# Nanobody designs against quinol monooxygenase YgiN

The target is quinol monooxygenase YgiN from Bacteroidota.

Target sequence: MIQSKENIVITATYQVGEENLPVVLELLRQVQSLSVLESGCMYYQAHQTMENPGEIFLYEIYENEKALNQHRLSQHFQEIVVQQIVPLLQSRNVSILKPII

Starting nanobody, numbered sequentially along the chain: QVKLQESGGGLVQPGESLTLSCAVSVRNFELFSFGWYRQAPGKQREMVASITKSGNAFYLDSVKGRFTVSRDNTKNTVKLQMNSLKPEDTAIYYCNALLVRKRKGSEYWGQGTQVTVSS

Nothing here was measured at the bench: all structures and effects on binding are computed predictions.

## CDR2 and the flanking loops

F58L makes the starting nanobody bind far worse in the prediction. In CDR2, F58 lies against target L34, Q75, H76 and I80. Leucine is smaller and may fill this patch too poorly to anchor the loop; the variant has no reliable pose.

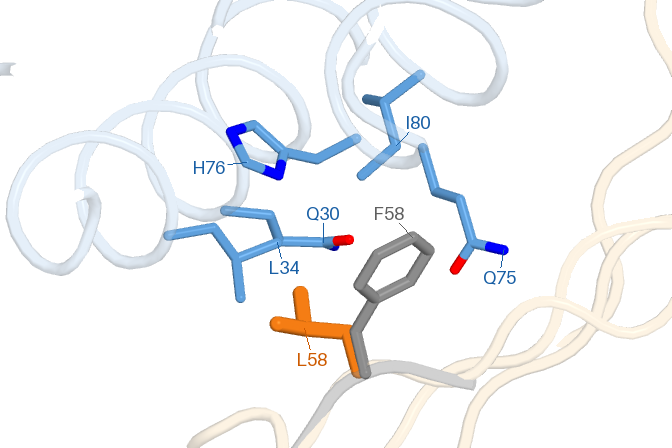
F58L overlaid on the earlier pose near target L34, Q75, H76 and I80, with the old side chain gray, the new one orange and target residues blue. Here and below, any dashes link polar atoms that lie close in one sampled model; a bond that most other predictions lack is treated as absent in the text.

With T52K/K53Y/G105E, predicted affinity falls. In the parent sequence, still the starting design, T52 hydrogen-bonds to target E79, K53 grazes target Q83, and the backbone of CDR3's G105 bonds to target N20. No trustworthy pose emerges to separate the mutations' effects.

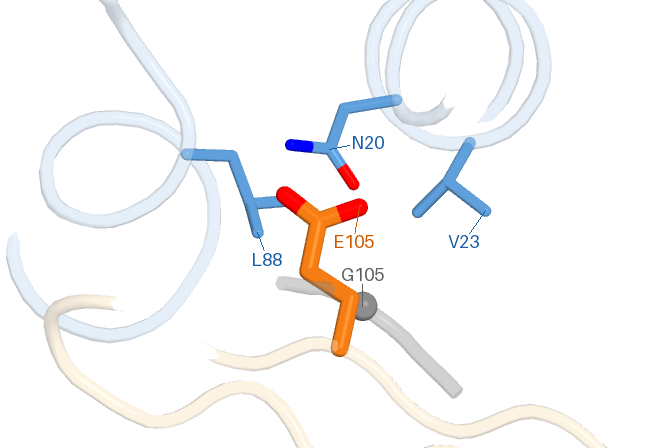
G105E overlaid on the earlier pose near target N20, V23 and L88.

The modelled interface of E30S/K102N binds about as well as the parent's. Position 30 in CDR1 makes no lasting contact, and N102 loses only lysine's faint touch on target P87. Some contacts lapse elsewhere, including binder S33's hydrogen bond to target Q84, and binder E107 sits near the like-charged target E26. Neither mutation is kept.

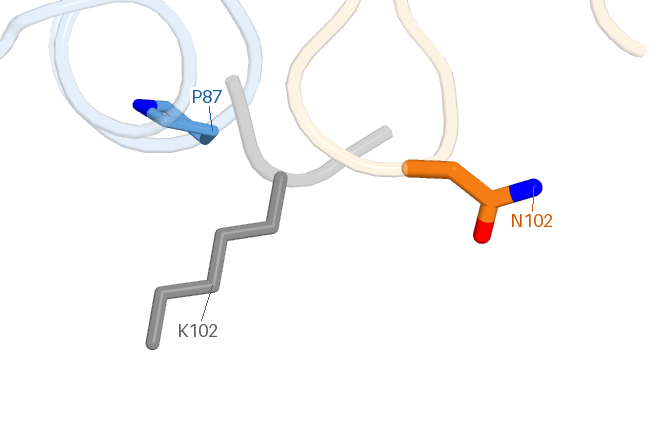
K102N beside target P87.

For predicted binding, T52P/V100N is strongly detrimental. Proline lacks the hydroxyl that T52 offers target E79, while asparagine puts a polar amide where CDR3's V100 nestles against target Q84, P87 and L88. Either could explain why the pose becomes uncertain.

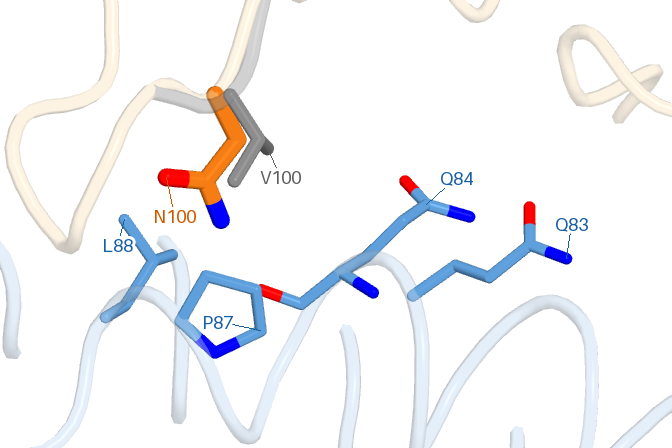
V100N overlaid on the earlier pose near target Q84, P87 and L88.

L98K/V100Y/R101P leaves computed affinity greatly diminished, with no dependable pose. Binder L98 normally covers target V23 and L27, an unwelcoming surface for a charge. Tyrosine may also crowd the V100 site, and proline constrains the loop where R101 brushes target P87 and L88.

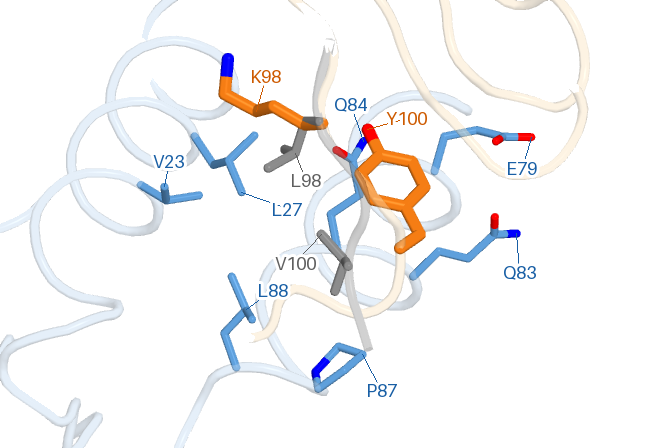
L98K and V100Y overlaid on the earlier pose near target V23, L27, P87 and L88.

The predicted verdict on T52L/F58R/G105K is very unfavorable. It removes T52's hydrogen bond to target E79, replaces the ring at 58 with a charged chain, and adds bulk where G105 meets target N20. The model cannot place the variant convincingly, so the cause stays unresolved.

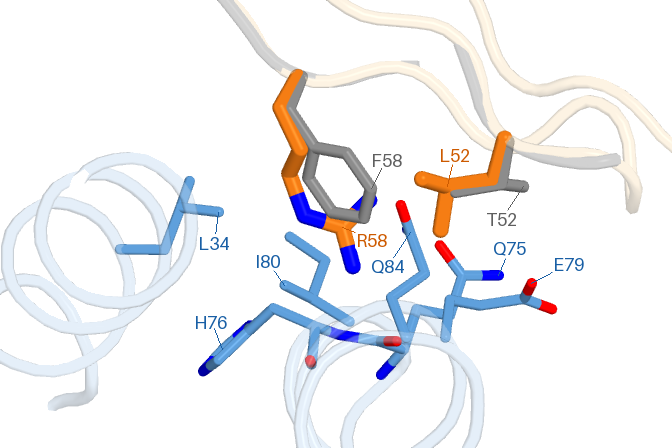
T52L and F58R overlaid on the earlier pose near target L34, H76, E79 and I80.

S33E/S54H/K102N is expected to make the nanobody bind much worse, and its placement is unclear. Binder S33 and S54 hydrogen-bond to target Q84 and E79 respectively, and larger residues may not fit those short links. K102N was tolerated alongside E30S, which points suspicion toward the serine replacements.

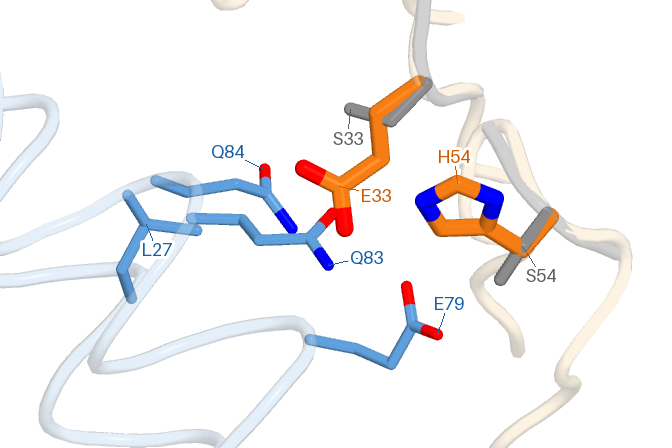
S33E and S54H overlaid on the earlier pose near target E79, Q83 and Q84.

## The E79–I80 surface and the CDR3 stem

For T52F/R103K/E107L, predicted affinity rises, and this becomes the parent sequence. F52 trades threonine's hydrogen bond for packing against target E79 and I80. K103 keeps the backbone bond to target N20 but loses the one to P87. L107 rests against target E26, whereas glutamate only skimmed V23.

Elsewhere, framework M47 and W109 reach target L34 and E26, while the binder's S33 bond to Q84, N56 packing against Q75 and F58 contact with I80 disappear. Added nonpolar contact and removal of an acid near target E26 are plausible benefits, but no single mutation can take the credit.

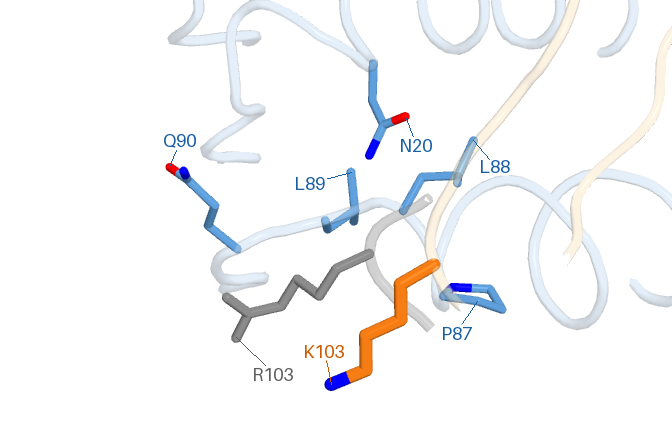
R103K near target N20, P87 and L88.

With F52D/S54F, the modelled interface binds far worse and has no settled arrangement. Aspartate replaces the ring lying on target E79 and I80 with a charge that probably repels E79. Phenylalanine at 54 also removes the hydroxyl that bonds to that glutamate.

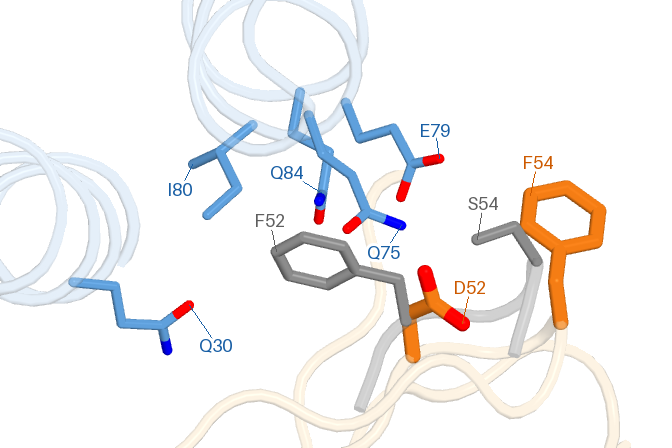
F52D and S54F near target Q75, E79 and I80.

L98Q is predicted to be highly detrimental. Glutamine forms a hydrogen bond to target Q30 but gives up leucine's packing against target V23 and L27. The new bond apparently cannot repay the lost hydrophobic contact, in keeping with the earlier design containing K98.

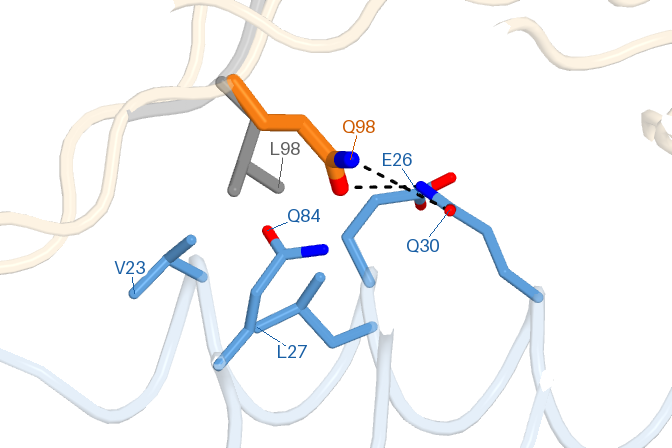
L98Q among target V23, L27 and Q30.

After G105T, computed affinity is sharply diminished and no credible pose remains. The parent's G105 bonds to target N20 through its backbone. Even a modest side chain may crowd this approach, or disfavor a backbone shape that glycine allows.

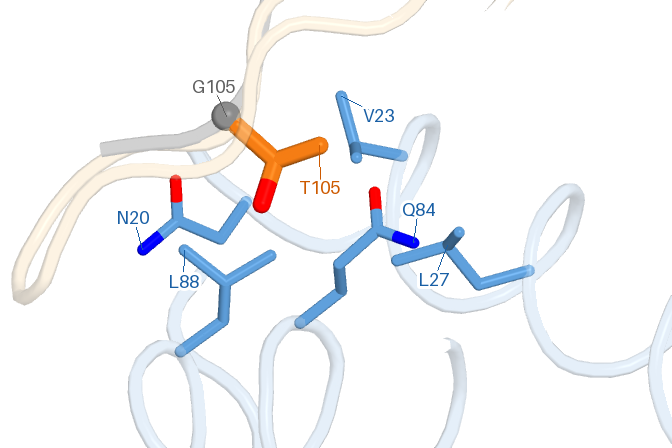
G105T overlaid on the earlier pose near target N20, V23 and L88.

For V100N/G105M, the modelled verdict is strongly unfavorable, again without a reliable pose. Asparagine is a poor match for valine's seat on target Q84 and L88, and methionine replaces the glycine beside target N20. Since G105T alone is so costly, this design says little about position 100.

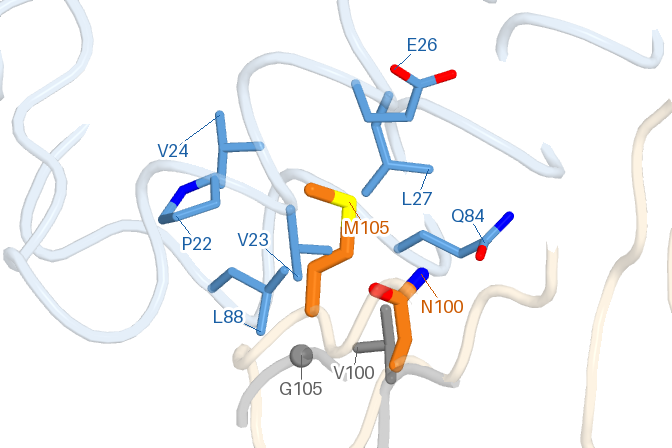
V100N and G105M overlaid on the earlier pose near target V23, L27, Q84 and L88.

S106A makes no appreciable difference to predicted binding. Serine and alanine both just brush target V23, suggesting that the hydroxyl contributes little. The parent keeps S106.

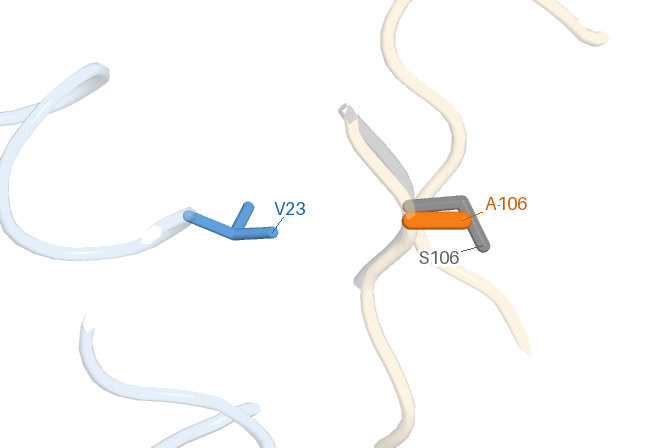
S106A beside target V23.

For K103G/L107P, expected affinity stays about level. G103 retains the backbone bond to target N20 and regains the one to P87, interactions that need no side chain. P107 packs against target V23 instead of E26. Binder S33 recovers its bond to target Q84, but M47, D61 and W109 lose their hold on target L34, L37 and E26. The changes seem to cancel, and neither is kept.

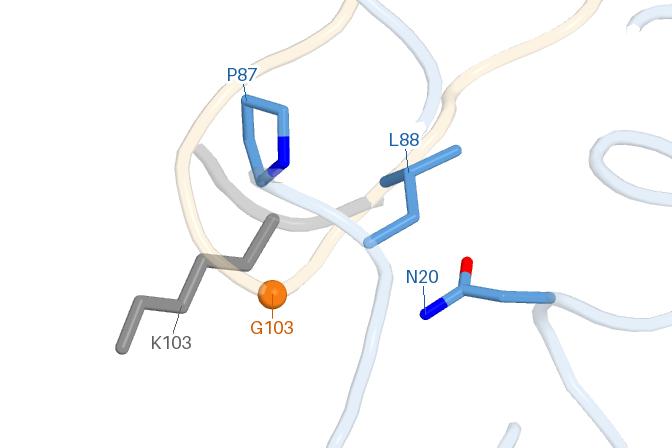
K103G near target N20, P87 and L88.

## The periphery and the Q75–Q84 helix

With F32Y/K102N, the interface is predicted to bind better, and both mutations enter the parent sequence. Neither CDR1 position 32 nor CDR3 position 102 touches the target consistently, before or after, and binder W109 loses its packing against target E26. The contacts do not explain the gain.

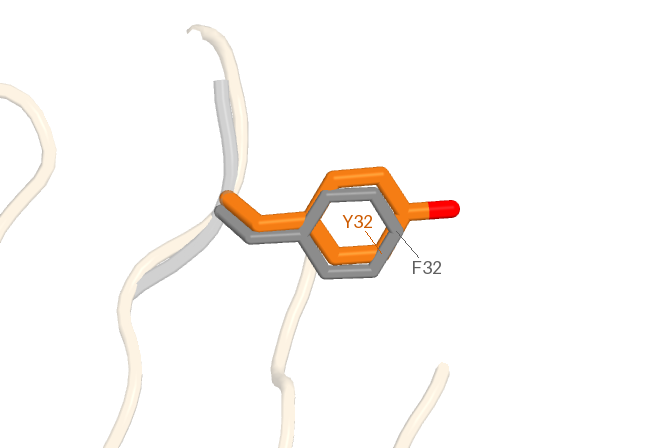
F32Y, with no target residue near enough to be drawn.

F58L, made on this parent, is strongly beneficial for predicted binding and is carried forward. L58 keeps contact with target Q75 and H76 while releasing L34. Binder S33 bonds to target Q84 again, F52 extends onto Q84, and V100 regains target P87.

The same mutation was very costly in the starting design. One interpretation is that F52 now covers target I80, so position 58 can shrink and let the loops settle closer, although the other intervening mutations could also matter.

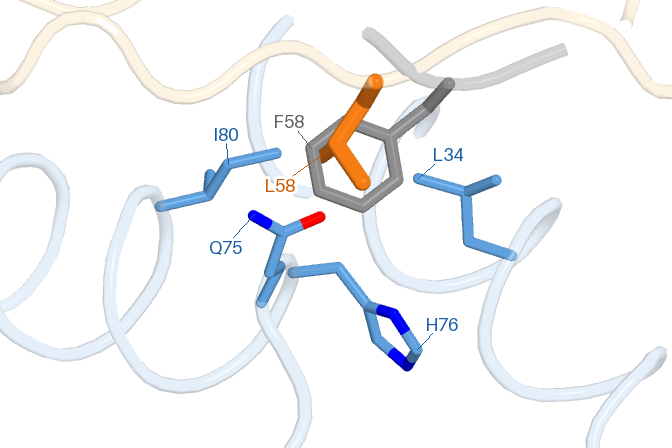
F58L near target L34, Q75, H76 and I80.

F52W/K104L leaves modelled affinity far below the parent's. W52 still lies against target E79 and I80 but loses Q84, while position 104 only skims target E19, N20 and L88 with either residue. The pose shifts, breaking the binder's S33–Q84 and N56–E79 hydrogen bonds and L58's contact with target H76. An oversized ring at 52 is a likely cause, though K104L is not tested separately.

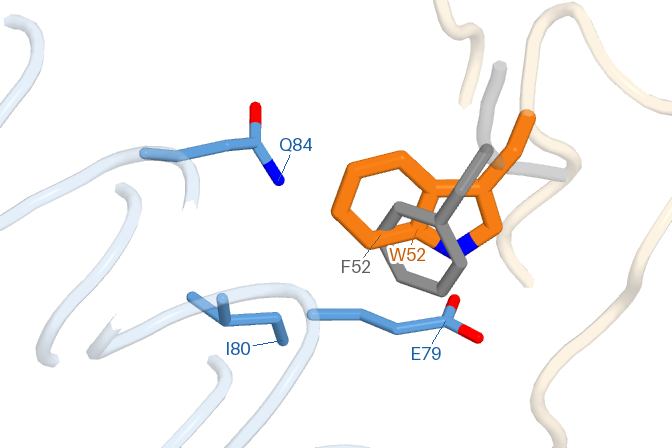
F52W against target E79, I80 and Q84.

## What the target wants

The best design carries F32Y/T52F/F58L/K102N/R103K/E107L. It is predicted to bind far better than the start, with a confidently modelled interface.

Final sequence: QVKLQESGGGLVQPGESLTLSCAVSVRNFELYSFGWYRQAPGKQREMVASIFKSGNALYLDSVKGRFTVSRDNTKNTVKLQMNSLKPEDTAIYYCNALLVRNKKGSLYWGQGTQVTVSS

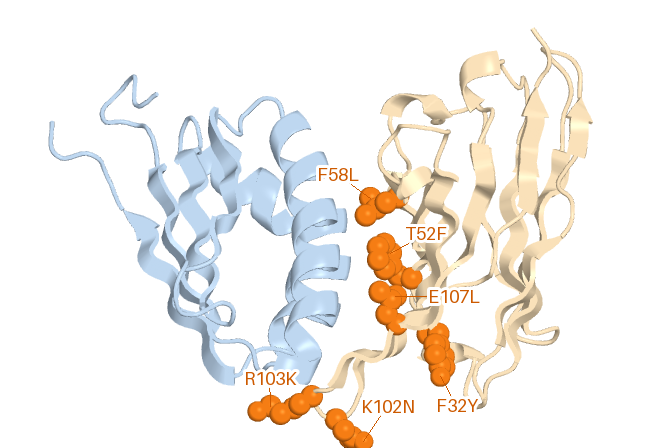
The final complex, with the target pale blue, the nanobody pale orange and side chains that differ from the start shown as orange spheres.

The predictions favor well-fitted hydrophobic side chains on the target's helices: binder F52 on E79, I80 and Q84, L58 on Q75 and H76, L98 on L27, and V100 on Q84, P87 and L88. Leucine at 58 is favored only in the later background that includes F52, so the two positions are best considered together.

Around these, the model favors keeping the small polar binder residues S33, bonded to target Q84, and S54 and N56, bonded to target E79. Framework Y37 adds a hydrogen bond to target Q30. Target N20 is held by the binder's backbone at 103 and 105. Position 105 appears to need glycine, while 103, 106 and 107 look more tolerant.

The clearest things to avoid are a polar residue at 98 and a side chain at 105. On weaker evidence from combined mutations, the predictions also disfavor charge or tryptophan at 52, larger residues at 33 and 54, arginine at 58, and asparagine or tyrosine at 100.